# Side-chain substitutions in a minibinder against a putative monooxygenase

The target is a putative monooxygenase, and the chain used here may be a single domain of it.

Target sequence: MTYLLQVDFKMNGPFGDEMAEAFTDLAKSINEEDGFMWKVWTENPETNEAGGIYMFETKETAEKYLNMHSKRLSGFGVTDLNAKIFAINSKLTAINKGPIN

Starting minibinder, 84 residues: MSKKELKKEHERQIRKGIRALSNFLRLMASGEEEYSPSDLRLAIKMTKYYLRKYGDKNSKFYKKAKKKAEKYFKELEKLIEELQ

Predicted complex (target, then binder):
């Protein structure tokens, strides 16, 4: 059963193309994490928030990544990390063609 | 936001970036955390971004902050070389 990790936190930029430039190496490194399937990078420059929606093959791999990533974000001074791990409802998600594979 | 309040917020963001540099150095030196070269490069990139975006190049604050950041950049770049 695949698991979704959702993360958001306050970040005063960079956003858009500047975010992509700054975070390209991080984005590439995530492809090598155990159980990683895909990520949607999210941003809201109006509220100064950044984050992501991640899909992992198992709860354990999602938790492993979140533990490591939260320590990295703490190093950057993030103190308001919002992170949740959900199982996905595969039947309903498939009806709407969500990327569960 | 007033001009004075905006200046304080910009300075706070720059200090936050510089604090992140020292945190990465401290946590690596103590052995508490192990960060990749790409994590360390990201910290450098983020602080350079905040200095460029929010810095007032003529201010005493900026000149002092930039000198401090450049010291940490040098330390982090040396650490990145050692990890490669």
């Amino acid at each position: 059963m695949t698991y979704l990790l959702q993360v958001d936190f306050k970040m005063n930029g960079p956003f858009g193309d500047e975010m992509a430039e700054a975070f390209t190496d991080l984005a590439k490194s995530i492809n090598e994490e155990d159980g990683f399937m895909w990520k949607v990078w999210t941003e809201n420059p109006e509220t100064n928030e950044a984050g992501g929606i991640y899909m992992f093959e198992t709860k354990e791999t999602a938790e492993k990544y979140l533990n490591m990533h939260s320590k990295r974000l703490s190093g950057f001074g993030v103190t308001d990390l919002n992170a949740k791990i959900f199982a996905i409802n595969s039947k309903l998600t498939a009806i709407n063609k969500g990327p569960i594979n | 936001m007033s001009k004075k309040e905006l200046k304080k917020e910009h300075e706070r963001q720059i200090r936050k970036g510089i604090r992140a540099l020292s945190n990465f150095l401290r946590l690596m030196a103590s052995g508490e955390e192990e960060y990749s070269p790409s994590d360390l490069r990201l910290a450098i990139k983020m602080t350079k971004y905040y200095l460029r975006k929010y810095g007032d190049k003529n201010s005493k604050f900026y000149k002092k902050a930039k000198k401090k950041a450049e010291k940490y950049f040098k330390e982090l770049e040396k650490l990145i070389e050692e990890l490669q």

The site on the target comprises a loop from Met11 to Pro14, a helical stretch from Glu18 to Ser29, and another bearing Arg72, Gly75 and Phe76, followed by Gly77 in a loop. The binder meets it with helices 1 and 2. All structures and effects described here are computed, and none comes from a binding experiment. Each variant is built on the running best and compared with it.

## p.Arg12Val and p.Phe24Trp

In binder helix 1, Arg12 has no stable contact with the target, while Phe24 lies against target Gly75 and Phe76. The pair is predicted to impair binding and is dropped. Trp24 keeps target Phe76 but trades Gly75 for Arg72. The larger ring may fit less well over the glycine, though p.Arg12Val could also contribute.

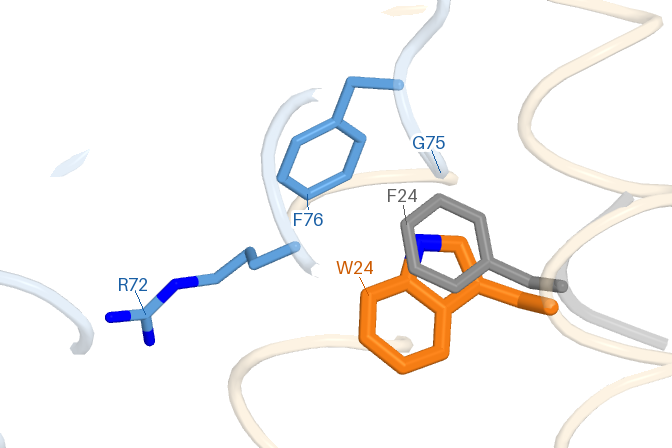
Binder p.Phe24Trp near target Arg72, Gly75 and Phe76, with the old side chain gray, the new one orange and target residues blue. These views use one predicted model apiece and draw its polar contacts as dashes; the text counts only contacts that most of the models share.

## p.Met46Lys and p.Tyr54Gln

Met46, in binder helix 2, nestles among target Met11, Pro14, Phe23 and Phe76, and binder Tyr54 hydrogen-bonds to the backbone of target Asn12. Predicted affinity decreases, so the start remains the running best.

Lys46 retains only target Phe76, and binder Gln54 just grazes target Asn12. Contacts also shift elsewhere, including a new salt bridge from binder Lys53 to target Glu18. A charge in a hydrophobic patch is a plausible cost, but the two substitutions cannot be separated here.

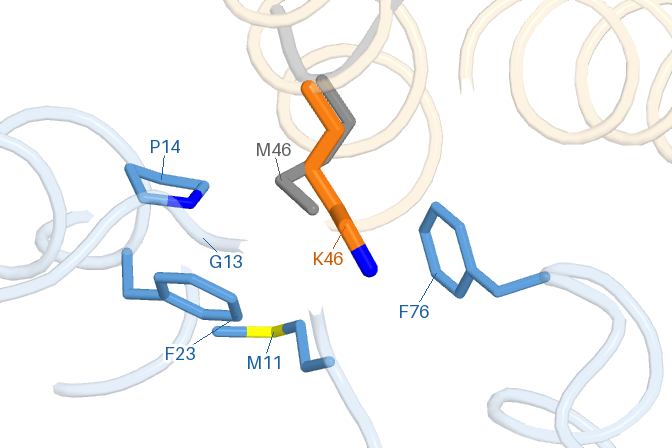
Binder p.Met46Lys with target Met11, Gly13, Pro14, Phe23 and Phe76.

## p.Gln13Ile

Gln13, in binder helix 1, rests against target Asn12 and hydrogen-bonds to it. The variant is predicted to bind far more tightly and becomes the running best. Ile13 still contacts that asparagine, without the hydrogen bond. An exposed hydrogen bond often gains little over bonding to water, so a less flexible, nonpolar side chain may cover this spot more profitably.

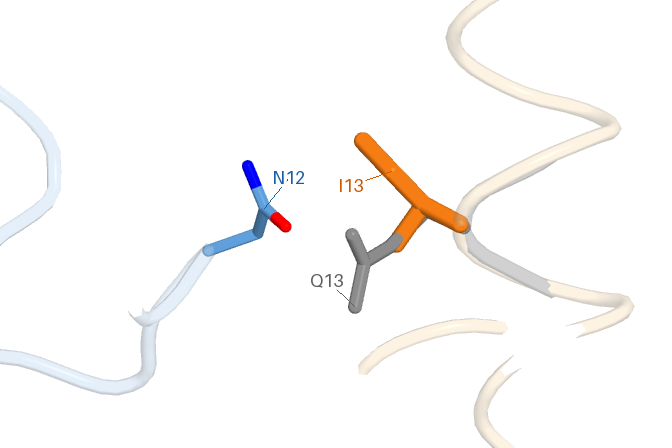
Binder p.Gln13Ile beside target Asn12.

## p.Lys16Ile and p.Ala20Gly

Along binder helix 1, Lys16 touches target Gly77, and Ala20 touches target Phe76. The combination is computed to be unfavorable and is not kept. Ile16 only brushes target Asn12 and Phe76, binder Gly20 scarcely reaches target Gly75, and binder Met46 loses target Pro14. Looser packing at either position could be responsible, as could glycine's tendency to destabilize helices.

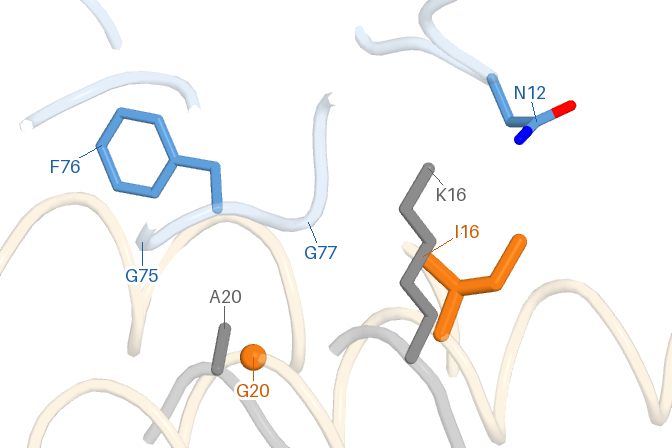
Binder p.Lys16Ile and p.Ala20Gly with target Asn12, Gly75, Phe76 and Gly77.

## p.Leu40Met

Leu40 sits in binder helix 2 without a consistent partner on the target. Predicted affinity is about the same, and leucine stays. Methionine finds no partner either, which probably explains why this conservative swap matters so little.

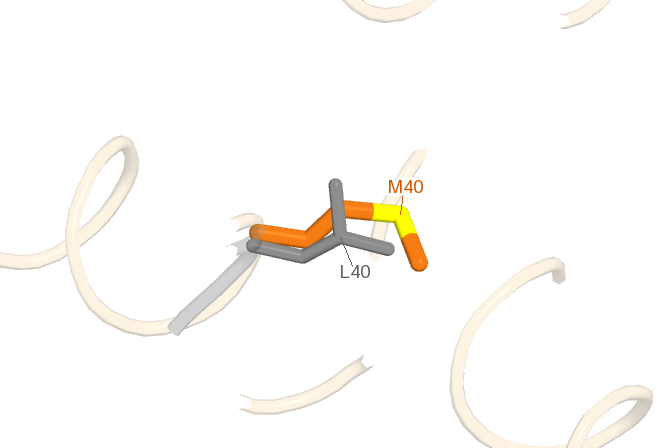
Binder p.Leu40Met, with no target residue close enough to draw.

## p.Tyr54Thr

In the running best, binder Tyr54 both leans on target Asn12 and hydrogen-bonds to its backbone. Threonine is predicted to impair binding, so tyrosine is retained. Thr54 makes no lasting contact with the target. It also carries a hydroxyl, but presumably lacks the reach that the aromatic ring provides.

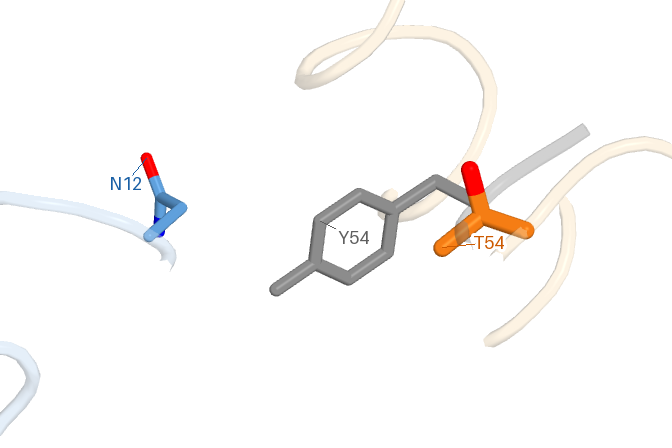
Binder p.Tyr54Thr with target Asn12.

## p.Lys45Arg

Lys45, in binder helix 2, lies against target Ala22. The substitution is computed to be roughly neutral and is not adopted. Arg45 keeps that contact and adds a hydrogen bond to the alanine's backbone and a salt bridge to target Asp25, while binder Leu42 loses target Ala22. That loss, or the cost of desolvating the charges, may cancel the additions.

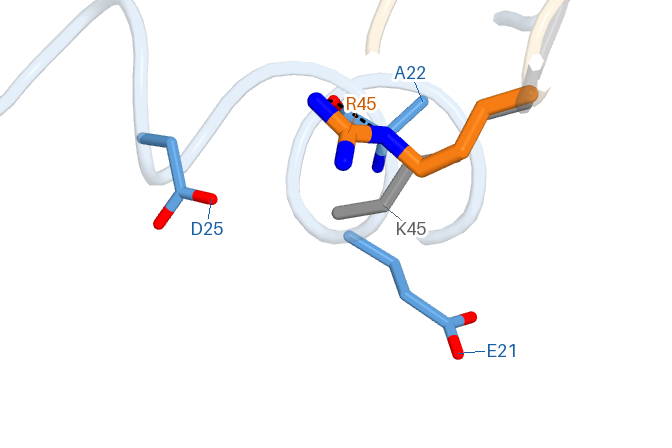
Binder p.Lys45Arg with target Glu21, Ala22 and Asp25.

## p.Ser38Arg

Ser38, early in binder helix 2, contacts target Asp25. Predicted affinity hardly moves, and the running best stands. Arg38 touches target Asp25 and Ser29 and hydrogen-bonds to the latter, but it also sits near the positive charge of target Arg72. Binder Leu42 again loses target Ala22. Repulsion and lost packing may offset the new contacts.

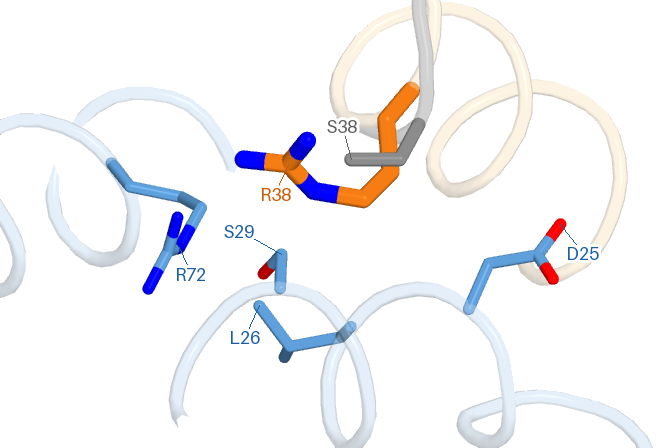
Binder p.Ser38Arg with target Asp25, Leu26, Ser29 and Arg72.

## p.Ser38Met and p.Asp39Glu

Binder Ser38 touches target Asp25, and binder Asp39 lies against target Arg72 in a salt bridge. Together the substitutions are predicted to improve binding, and both are carried forward.

Met38 reaches target Leu26 as well as Asp25, while binder Glu39 preserves the salt bridge. The gain comes even though binder Leu42 loses target Ala22 and binder Tyr50 loses a hydrogen bond to the backbone of target Gly13. Added hydrophobic contact, a more comfortable salt bridge geometry, or both could account for it.

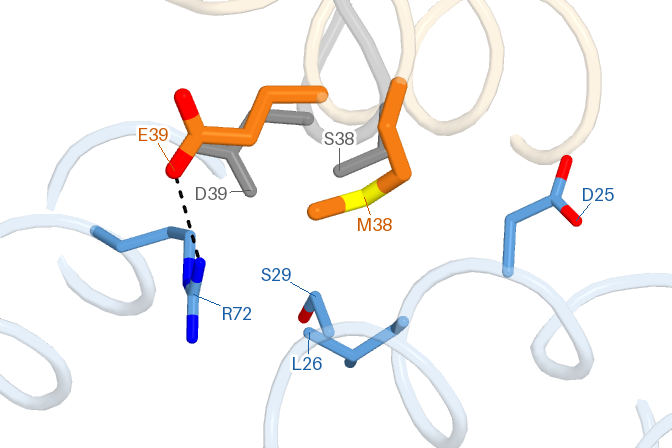
Binder p.Ser38Met and p.Asp39Glu with target Asp25, Leu26, Ser29 and Arg72.

## p.Phe24Arg

The ring of binder Phe24 covers target Gly75 and Phe76. With arginine there, the design is predicted to bind more weakly, and phenylalanine stays. Arg24 touches the same residues and hydrogen-bonds to the glycine's backbone, but binder Ala20 loses target Phe76. As with the tryptophan variant, the result suggests that a phenyl ring suits this largely nonpolar surface better.

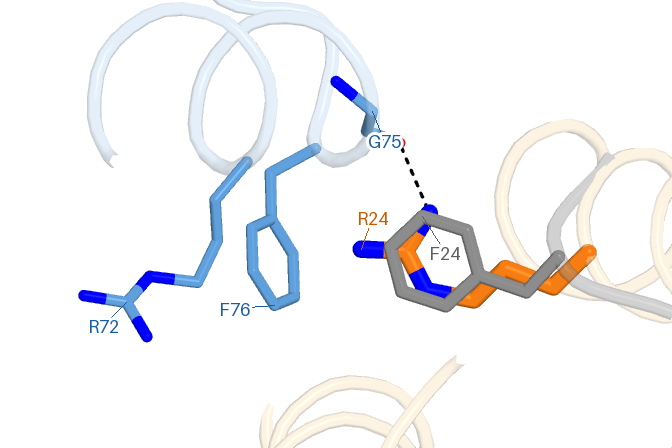
Binder p.Phe24Arg with target Arg72, Gly75 and Phe76.

## p.Ile13Gln and p.Glu39Ala

Binder Ile13 rests on target Asn12, and binder Glu39 pairs with target Arg72. Predicted affinity decreases sharply, and the variant is discarded.

Gln13 still touches target Asn12, but binder Ala39 has no salt bridge and only skims target Arg72 and Phe76. Binder Met46 also loses target Met11, and binder Tyr50 loses target Asn12. Undoing p.Gln13Ile probably costs a good deal, given its large effect alone, so the salt bridge's share is uncertain.

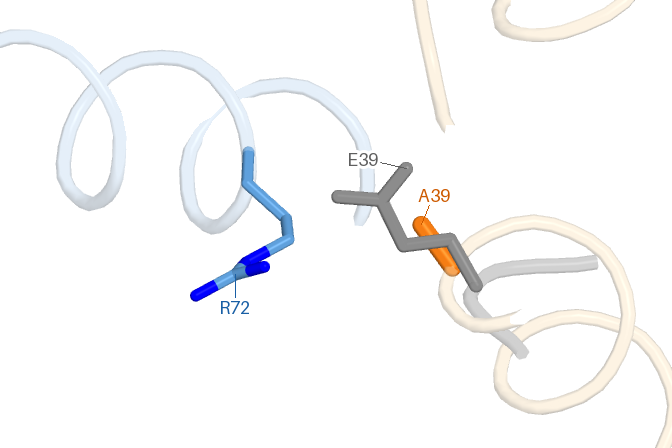
Binder p.Glu39Ala beside target Arg72.

## p.Leu42Phe

Leu42, in binder helix 2, sits against target Phe23 and Phe76. The substitution is computed to be unfavorable and is set aside. Phe42 touches the same rings, but binder Met46 loses target Phe23. The bulkier side chain likely crowds its neighbor one helical turn away without gaining a partner of its own.

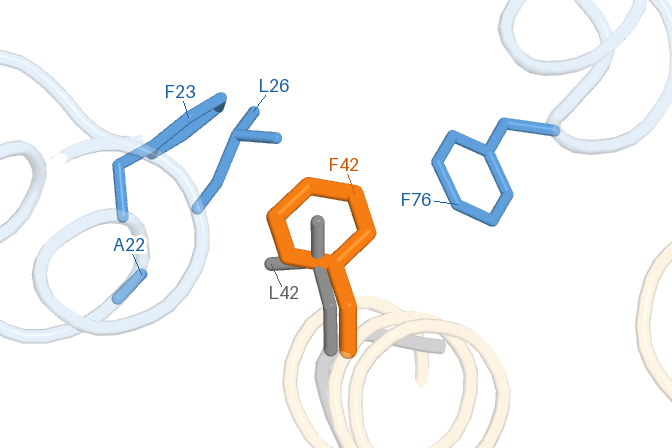
Binder p.Leu42Phe with target Ala22, Phe23, Leu26 and Phe76.

## p.Arg52His

Arg52, in binder helix 2, forms a salt bridge with target Glu18. The variant is predicted to bind about as tightly, and arginine remains. His52 has no persistent contact with the target, so this bridge appears to contribute little, as is common for ion pairs exposed to water.

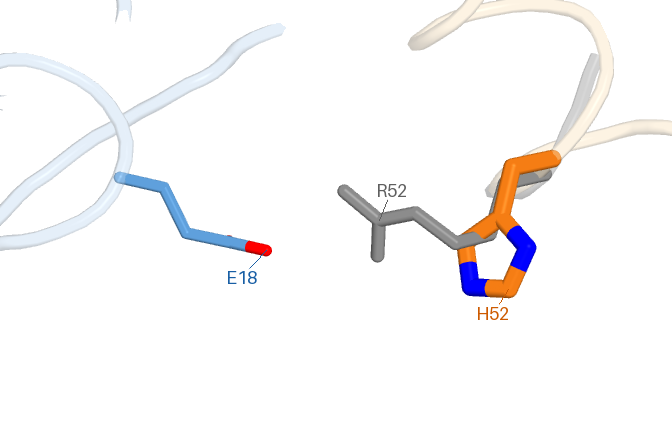
Binder p.Arg52His with target Glu18.

## p.Ala20Val

The methyl group of Ala20, in binder helix 1, meets target Phe76. Predicted affinity increases, making this the new running best. Val20 has the same partner, and its branched side chain probably fills the space beside the ring more completely. That reading also fits the glycine variant, although glycine was not tested alone.

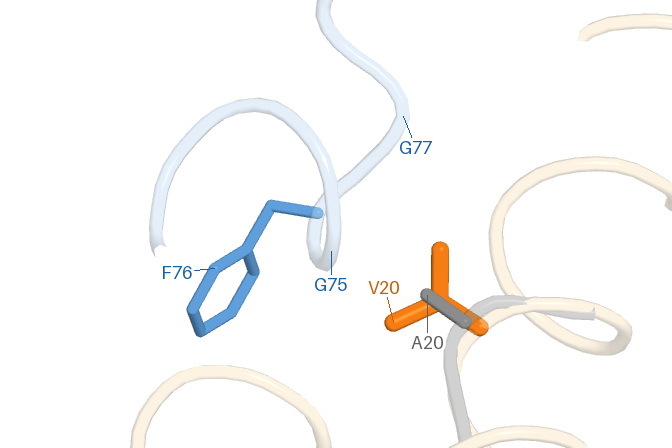
Binder p.Ala20Val with target Gly75, Phe76 and Gly77.

## p.Leu25Ile

Leu25, in binder helix 1, makes no sustained contact with the target. The swap is computed to be essentially neutral and is not taken up. Ile25 likewise stays out of the interface, and the helix seems to tolerate either isomer.

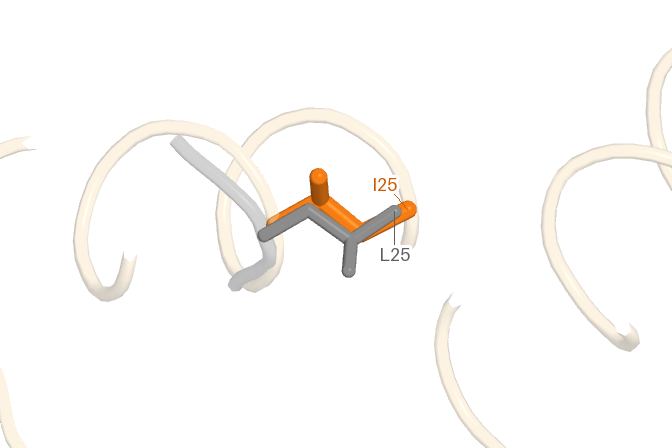
Binder p.Leu25Ile, with no target residue near enough to show.

## p.Lys45Phe

Binder Lys45 contacts target Ala22. Phenylalanine is predicted to leave binding much as it is, so lysine is kept. The ring lies across target Glu21 and Ala22, and binder Leu42 regains its contact with that alanine. Since lysine, arginine and phenylalanine fare alike, this is probably a rim position where extra contact is worth little.

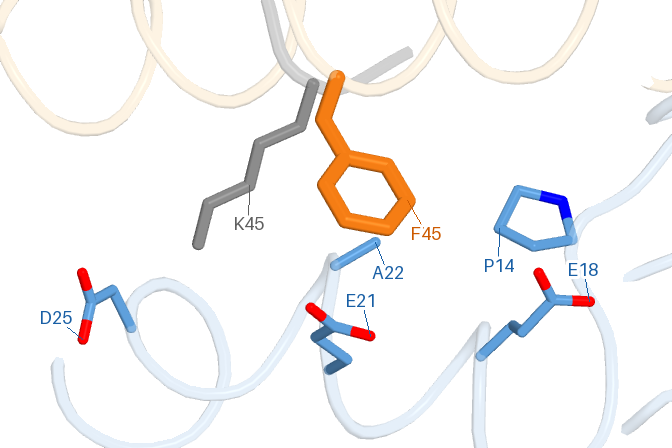
Binder p.Lys45Phe with target Pro14, Glu18, Glu21, Ala22 and Asp25.

## p.Tyr49Val and p.Tyr54Ser

Tyr49, in binder helix 2, lies over target Gly13 and Pro14, while binder Tyr54 touches target Asn12 and hydrogen-bonds to its backbone. The pair is predicted to impair binding severely, and both tyrosines stay.

Val49 keeps only target Pro14, and binder Ser54 has no stable partner on the target. Contacts gained by binder Leu42, Met46 and Tyr50 do not compensate. Shorter side chains probably leave the target loop poorly covered. The p.Tyr54Thr result supports a cost at position 54, but the contribution of position 49 is not isolated.

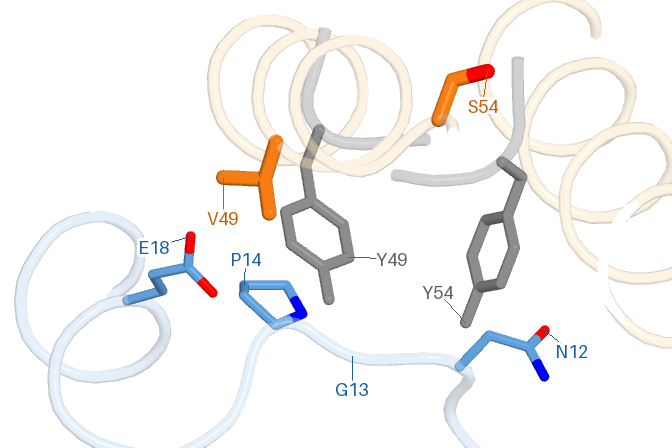
Binder p.Tyr49Val and p.Tyr54Ser with target Asn12, Gly13, Pro14 and Glu18.

## The overall best: p.Gln13Ile, p.Ala20Val, p.Ser38Met and p.Asp39Glu

The design carrying these four substitutions is predicted to bind far more tightly than the start, and its interface is modelled with confidence.

Final sequence: MSKKELKKEHERIIRKGIRVLSNFLRLMASGEEEYSPMELRLAIKMTKYYLRKYGDKNSKFYKKAKKKAEKYFKELEKLIEELQ

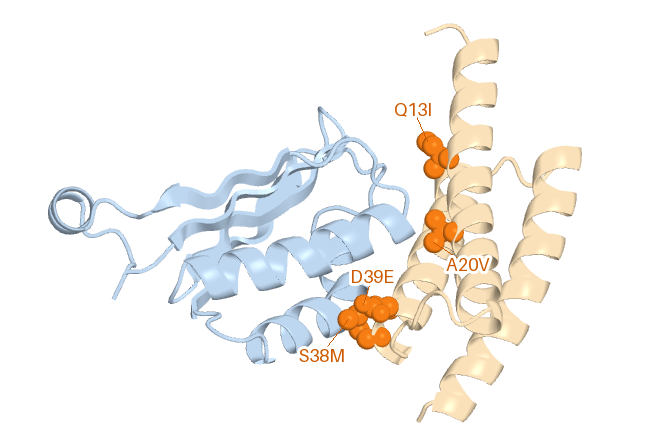
The whole final complex, with the target pale blue, the binder pale orange and side chains that differ from the start as orange spheres.

## What this target wants from a binder

The predictions favor well-fitted hydrophobic side chains around target Phe23 and Phe76. On the binder, that means valine at 20, phenylalanine at 24, leucine at 42 and probably methionine at 46. Size matters, since a modest increase is favorable at 20 while an aromatic ring is unfavorable at 42.

Against the target loop from Asn12 to Pro14, they favor nonpolar isoleucine at binder position 13, the clearest single gain, and the long reach of tyrosine at 54 and possibly 49. Near target Leu26 and Arg72, they favor binder Met38 and acidic Glu39 as a pair.

They argue against positive charge at binder position 24 and short side chains at 54. On weaker evidence from paired substitutions, they also discourage lysine at 46, glycine at 20, isoleucine at 16, tryptophan at 24 and alanine at 39. The substitutions tried at 25, 40, 45 and 52 make little difference. Overall, the predictions reward snug nonpolar packing more than additional hydrogen bonds or salt bridges.